The target is a DUF2505 domain-containing protein from Mycobacterium.

Target sequence, possibly a single domain: MSRSFDVLTESPASVEQIHAAFGREDYWLARIAAGAAETTLDSLDADADGTVIVRTTQRLGRQILPGPVAKFVPGEVKIVQTETWRPDGQRQVRGRVSVSASGGLGSGHAETWLAPTNGSGSQLRAVLQV

Starting nanobody, numbered sequentially along the chain: DVQLVESGGGLVQPGGSLRLSCAASESIAGTFWMAWYRQGPGEQRELVAVIFIFLTTFYADSVKGRFTISRDNAKNMVYLLMSNLRPEDTAVYYCNRNNNEPWGQGTQVTVSS

Predicted complex (target, then binder):
């Protein structure tokens, strides 16, 4: 049984600025470095048509799990995330984020829409499903 | 400084039902797992149920089929729905979200005829 959630967020940065940042490795490395856990950038593929595909892996220690659950999860807990961002031809960028946890701990995904606001900024709408 | 406050306990007859609530002082949307534990008289604290961020759950064998954990990230709430309660379910129930966080006061559940 899946659950879905709607999220809306705004930024003073424009859609063009955000989309351009998605194509740069330094953006993703900075985003990863701001996180608290061991995360690696597995791949970044930025095409001339504006499509960006990025994959990261976050590694969590086994001690994060409650003791009785840890025996069912061999090795370290890993969170693999894939993001795809693609222009849709209306000054909008469509995205999909897929996330999975190792050891049968679950997965989820989001459909995302990045669009301009009435000002010079942008808004991000997401529908998350787990 | 996240605070977790348990409520919803009480006195109930065998076979009855209760819903426990856990209110968080900060967002739990990014919390990898939330759990309920319990400690009966003279016993060690034991894990009852876990719910992960992706809504996968784990239950102790003693409560499978009778208890249901759920989380409402929008309200910062975790719930434990307890059905078909038995005297051995009598305990103080605690919620927690990691192995190192201090325990709260808990909420007492007493199942007695």
């Amino acid at each position: 049984m899946s659950r879905s959630f709607d999220v809306l967020t705004e930024s003073p940065a424009s859609v063009e600025q955000i989309h351009a940042a998605f194509g740069r490795e330094d953006y993703w490395l900075a985003r990863i470095a701001a996180g608290a856990a061991e995360t690696t950038l597995d791949s970044l593929d930025a095409d001339a048509d504006g499509t960006v595909i990025v994959r990261t892996t976050q590694r969590l220690g086994r001690q994060i799990l409650p003791g009785p659950v840890a025996k069912f999860v061999p090795g370290e807990v890993k969170i693999v995330q894939t993001e795809t961002w693609r222009p849709d031809g209306q000054r909008q960028v469509r995205g999909r984020v897929s996330v999975s946890a190792s050891g049968g701990l679950g997965s989820g995904h989001a459909e995302t829409w990045l669009a301009p606001t009435n000002g010079s900024g942008s808004q991000l709408r997401a529908v998350l499903q787990v | 400084d996240v605070q977790l406050v348990e409520s919803g306990g009480g006195l109930v007859q065998p076979g009855g039902s209760l819903r426990l609530s856990c209110a968080a002082s900060e967002s739990i949307a990014g919390t990898f797992w939330m759990a309920w534990y319990r400690q009966g008289p003279g016993e060690q604290r034991e894990l009852v149920a876990v719910i992960f961020i992706f809504l996968t759950t784990f239950y102790a064998d003693s409560v499978k089929g009778r208890f249901t954990i759920s989380r409402d990230n929008a309200k910062n709430m975790v719930y434990l729905l307890m059905s078909n309660l038995r005297p051995e379910d009598t305990a103080v129930y605690y919620c927690n979200r990691n192995n190192n966080e201090p325990w709260g006061q808990g909420t007492q559940v007493t199942v007695s005829s």

All structures and binding changes described here are predicted and scored by computer, with nothing measured at the bench.

## Round 1: F52Y

F52Y adds a hydroxyl to the binder's CDR2 residue Phe52, which rests against target Leu65, Val69 and Leu105. The edit is predicted to be strongly deleterious, so the starting design remains the parent sequence. The variant has no reliable modelled placement. A likely cause is that the hydroxyl lands among nonpolar side chains that offer it no hydrogen bond.

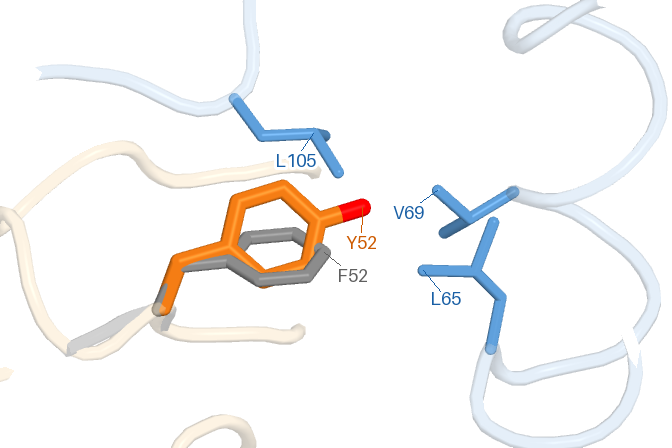
F52Y laid onto the parent's pose, with the old side chain gray, the new one orange, and target Leu65, Val69 and Leu105 blue. Only one of the repeated predictions is pictured each time, with dashes for its possible hydrogen bonds; the text follows the consensus of the predictions, so the two can differ.

## Round 2: W33L

In CDR1, binder Trp33 hydrogen-bonds to the backbone of target Ile64 and lies against target Pro66. With W33L, predicted affinity is lower, and the edit is dropped. The new contacts are uncertain. Leucine is smaller and lacks the indole NH, a loss that this parent may be unable to absorb.

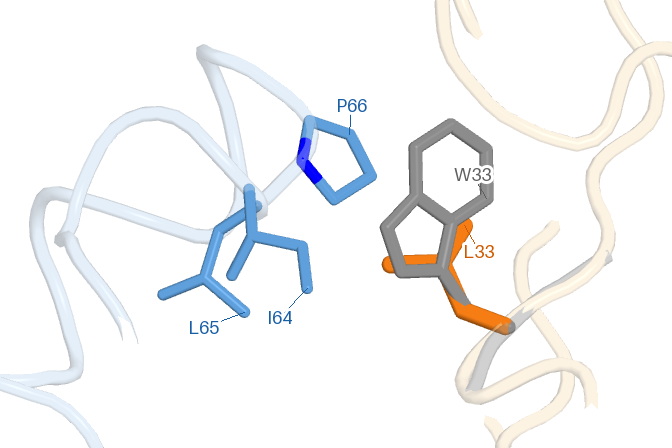
W33L overlaid on the parent's pose, beside target Ile64, Leu65 and Pro66.

## Round 3: F54L

F54L shrinks a binder CDR2 side chain that covers target strand residues Val99, Ala101, Gly106, Ser107 and Gly108. The variant is inferior by the score and is not kept. Its binding position is unresolved, but in this parent a flat ring may cover these small residues better than a branched chain does.

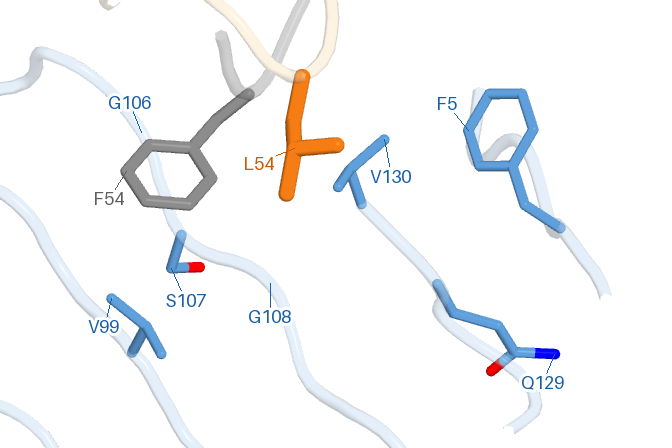
F54L on the parent's pose, near target Val99, Gly106, Ser107 and Gly108.

## Round 4: V50N

Binder Val50, in CDR2, touches target Pro66, and V50N puts an amide in its place. Predicted affinity is much lower, so valine stays. No dependable complex emerges. Asparagine probably gives up water without gaining a polar partner, since the proline ring presents only hydrocarbon.

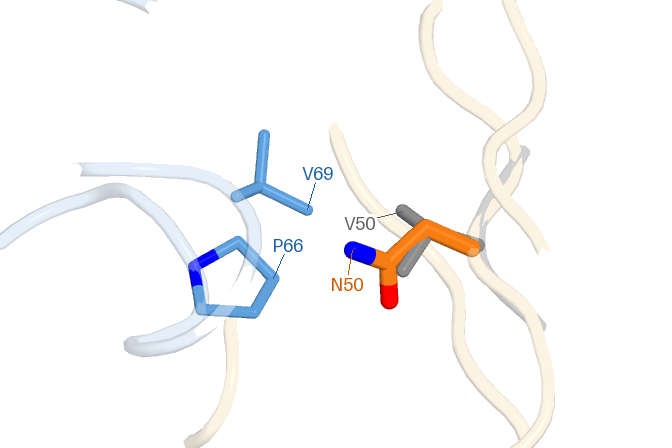
V50N superimposed on the parent's pose, with target Pro66 and Val69.

## Round 5: V50L

V50L lengthens the same binder side chain beside target Pro66 while keeping it nonpolar. This is predicted to be deleterious, and the parent sequence stands. The variant cannot be placed with confidence. The penalty is milder than for asparagine, suggesting that nonpolar character helps here but that size or branching also matters.

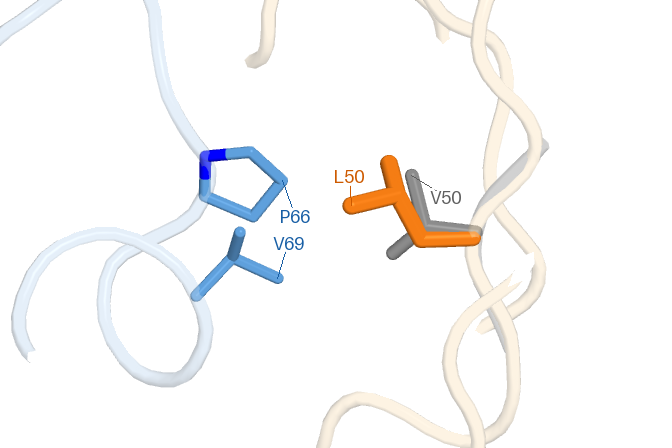
V50L laid onto the parent's pose, facing target Pro66 and Val69.

## Round 6: W33Q

W33Q puts a flexible amide where binder Trp33 meets the target's Ile64 backbone and Pro66 ring. The result is inferior by the score and is set aside. Its contacts are too uncertain to read. Glutamine can donate a hydrogen bond, but probably offers the proline too little nonpolar surface.

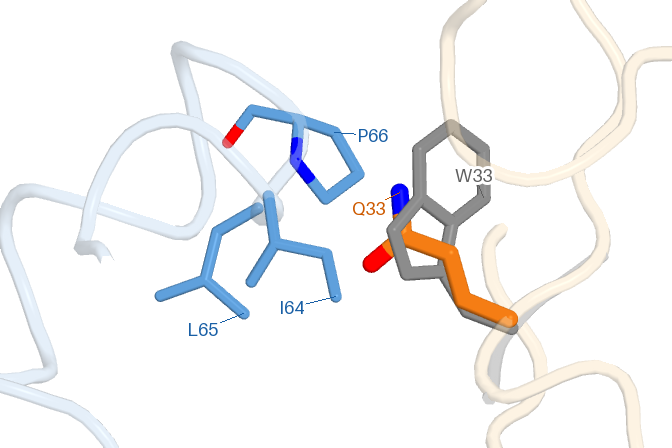
W33Q on the parent's pose, alongside target Ile64, Leu65 and Pro66.

## Round 7: N99F

From CDR3, binder Asn99 hydrogen-bonds to the backbone of target Gln63 and Leu65. N99F exchanges its amide for an aromatic ring. Predicted affinity is lower, and asparagine is retained. The modelled arrangement is unreliable, though a phenyl ring cannot make those hydrogen bonds, which plausibly explains the loss.

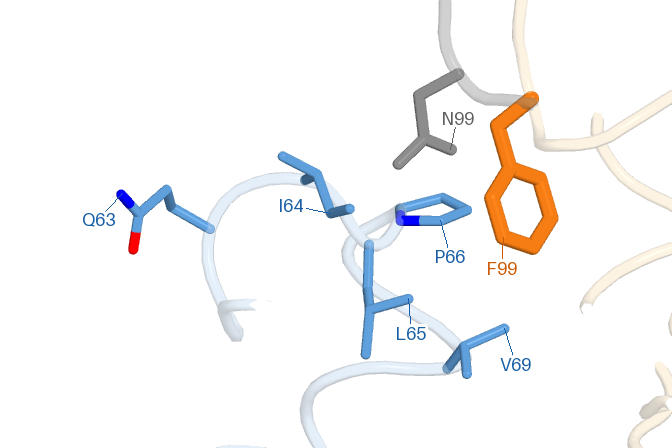
N99F with target Gln63, Ile64, Leu65, Pro66 and Val69.

## Round 8: F32Y

F32Y adds a hydroxyl to binder Phe32, a CDR1 residue nestled against target Val77, Ile79 and Leu105. The variant is far inferior by the score and is discarded. It has no trustworthy placement. As at binder position 52, a polar tip probably fits poorly in a patch of aliphatic side chains.

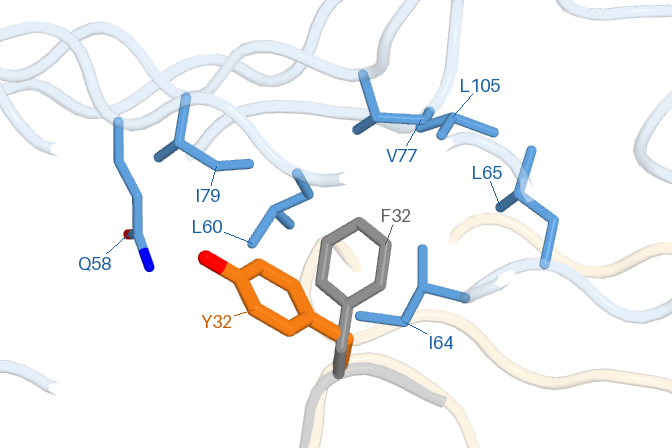
F32Y overlaid on the parent's pose, among target Leu60, Ile64, Val77, Ile79 and Leu105.

## Round 9: W33N

W33N replaces binder Trp33, the partner of target Ile64 and Pro66, with a short amide. It is predicted to be deleterious, leaving the parent sequence unchanged. Where the variant sits is unclear. Together with glutamine, it suggests that hydrogen-bonding capacity alone is not enough beside the target's proline.

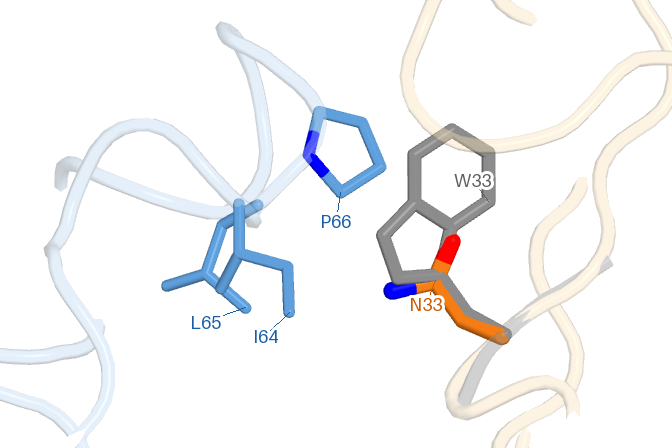
W33N superimposed on the parent's pose, next to target Ile64, Leu65 and Pro66.

## Round 10: F54M

F54M substitutes a flexible thioether for the binder ring lying over target Val99, Ala101 and Gly106 to Gly108. Predicted affinity is much lower, so phenylalanine stays. No convincing binding mode appears. Methionine may lose too much freedom for the contact it makes on this surface, though no contacts are available to explain why it fares worse than leucine.

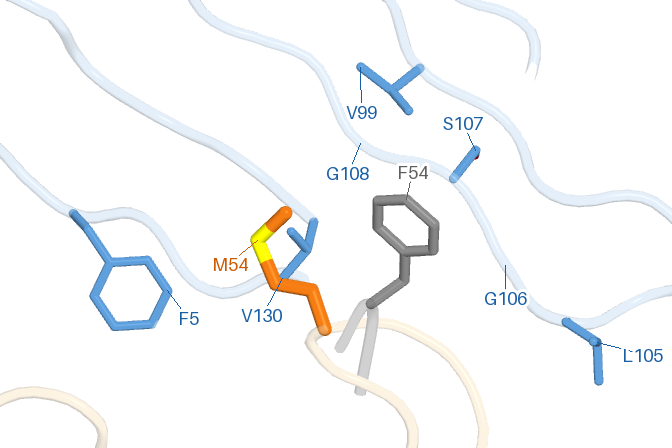
F54M on the parent's pose, with target Val99, Leu105, Gly106, Ser107 and Gly108.

## Round 11: T56K

Binder Thr56, in CDR2, hydrogen-bonds to the backbone of target Leu105. T56K introduces a long, positively charged side chain. The edit is predicted to be strongly beneficial, and the variant becomes the parent sequence.

Lys56 gives up the hydrogen bond and lies against target Leu105. Binder Phe32 gains contact with target Ile64 and binder Phe58 with target Leu105, while binder Phe54 loses target Gly108. No salt bridge appears, so the gain may come from lysine's hydrocarbon stem covering the leucine and from the aromatic residues settling differently.

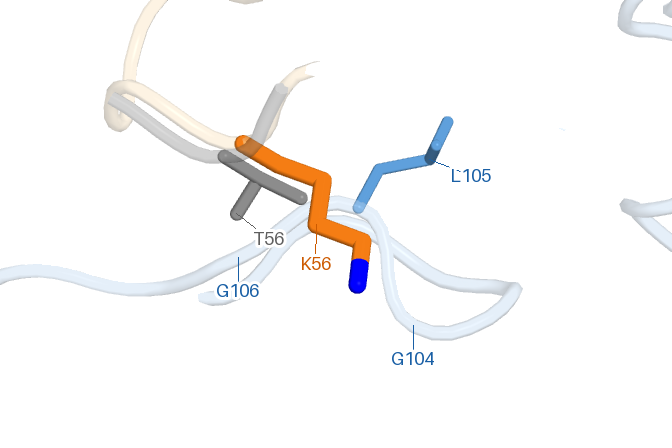
T56K beside target Gly104, Leu105 and Gly106.

## Round 12: W33L

W33L is now made in the parent carrying T56K, where binder Trp33 still bonds to the target's Ile64 backbone and touches its Pro66. Predicted affinity is higher, making W33L/T56K the parent sequence.

Leu33 keeps the proline contact without the hydrogen bond. Binder Lys56 gains a hydrogen bond to the backbone of target Gly104, and binder Phe58 and Asn98 pick up target Pro68 and Ile64, respectively. Binder Val50 loses target Pro66, and binder Phe52 loses target Leu65 and Val69. The smaller side chain may permit a shift that pays off only with Lys56 present, which would explain the reversal from round 2.

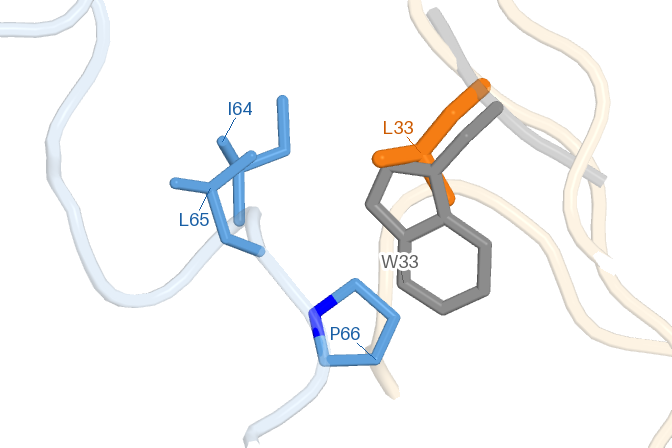
W33L with target Ile64, Leu65 and Pro66.

## Round 13: F54L

F54L is repeated in the current parent, whose Phe54 covers target Val99, Ser100, Ala101, Gly106 and Ser107. The edit is predicted to be neutral and is not carried forward. Leu54 keeps all of these contacts except Ala101. Compared with round 3, the interface seems to depend less on the ring, perhaps because W33L/T56K supplies support elsewhere.

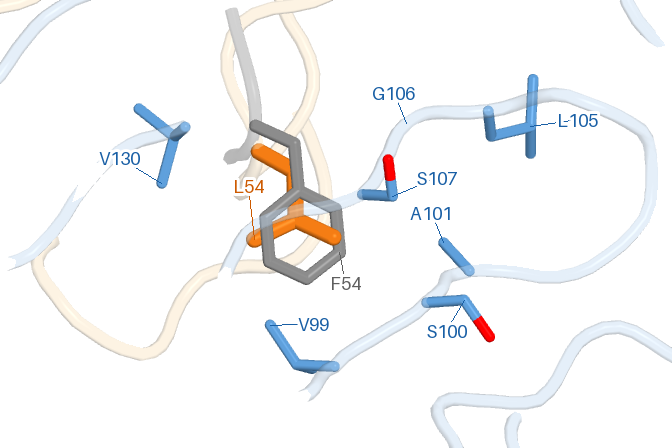
F54L near target Val99, Ser100, Ala101, Gly106 and Ser107.

## Round 14: N98Y

N98Y enlarges binder Asn98, a CDR3 residue touching target Ile64. The variant is inferior by the score, and the parent sequence stands. Tyr98 still touches Ile64, but neighbouring binder Asn99 trades its hydrogen bonds to target Gln63 and Leu65 for a backbone-to-backbone bond with target Ile64. The bulky ring probably pushes the loop into a less favorable alignment.

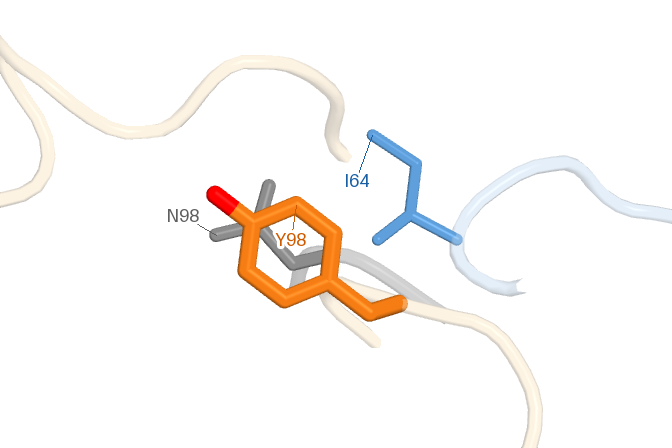
N98Y next to target Ile64.

## Round 15: N100K

N100K places a positive charge at binder Asn100, a CDR3 residue with no consistent target contact. Predicted affinity is essentially unchanged, and the edit is not adopted. Lys100 finds no lasting partner either, which likely explains why the exchange matters so little.

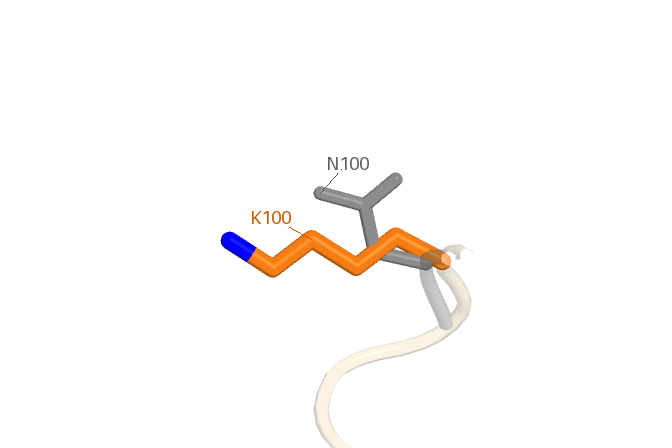
N100K, with no target residue near enough to be drawn.

## The resulting design and what the predictions favor

The best design is W33L/T56K. Its predicted affinity is much higher than that of the starting nanobody, and its interface is modelled with moderate confidence.

Final sequence: DVQLVESGGGLVQPGGSLRLSCAASESIAGTFLMAWYRQGPGEQRELVAVIFIFLKTFYADSVKGRFTISRDNAKNMVYLLMSNLRPEDTAVYYCNRNNNEPWGQGTQVTVSS

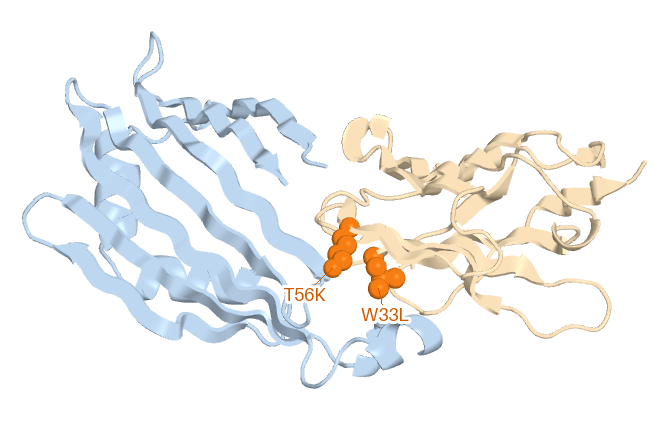
The whole final complex, with the target pale blue, the binder pale orange and the W33L/T56K side chains as orange spheres.

The predictions favor a largely nonpolar binding face, supported by hydrogen bonds to the target's backbone. Target Leu105 is central, meeting binder Phe32, Phe52 and Lys56, and Phe32 also reaches target Leu60, Ile64, Val77, Ile79 and Ala101. Phenylalanine is preferred to tyrosine at binder positions 32 and 52. At 56, lysine offers both a nonpolar stem and a donor for the target's Gly104 backbone.

Along the target stretch from Gln63 to Pro66, the favored binder residues are asparagine at 98 and 99 and a hydrophobic side chain at 33: tryptophan with Thr56, but leucine with Lys56. Valine is the best residue tried at binder position 50. Phenylalanine is the safest at 54, where leucine is tolerated in the W33L/T56K background. Binder Leu47 and Phe58 together cover target Pro66, Pro68, Val69 and Phe72, and binder Leu55 meets target Arg3, Phe5 and Val130, but alternatives at these positions are untested.

The predictions argue against hydroxyls on the binder's rings at 32 and 52, amides at 33 and 50, leucine at 50, methionine at 54, and the aromatic replacements tried at 98 and 99. Most of these penalties come from the starting background, and the preferences at 33 and 54 show that an edit can deserve another test once the surrounding interface changes.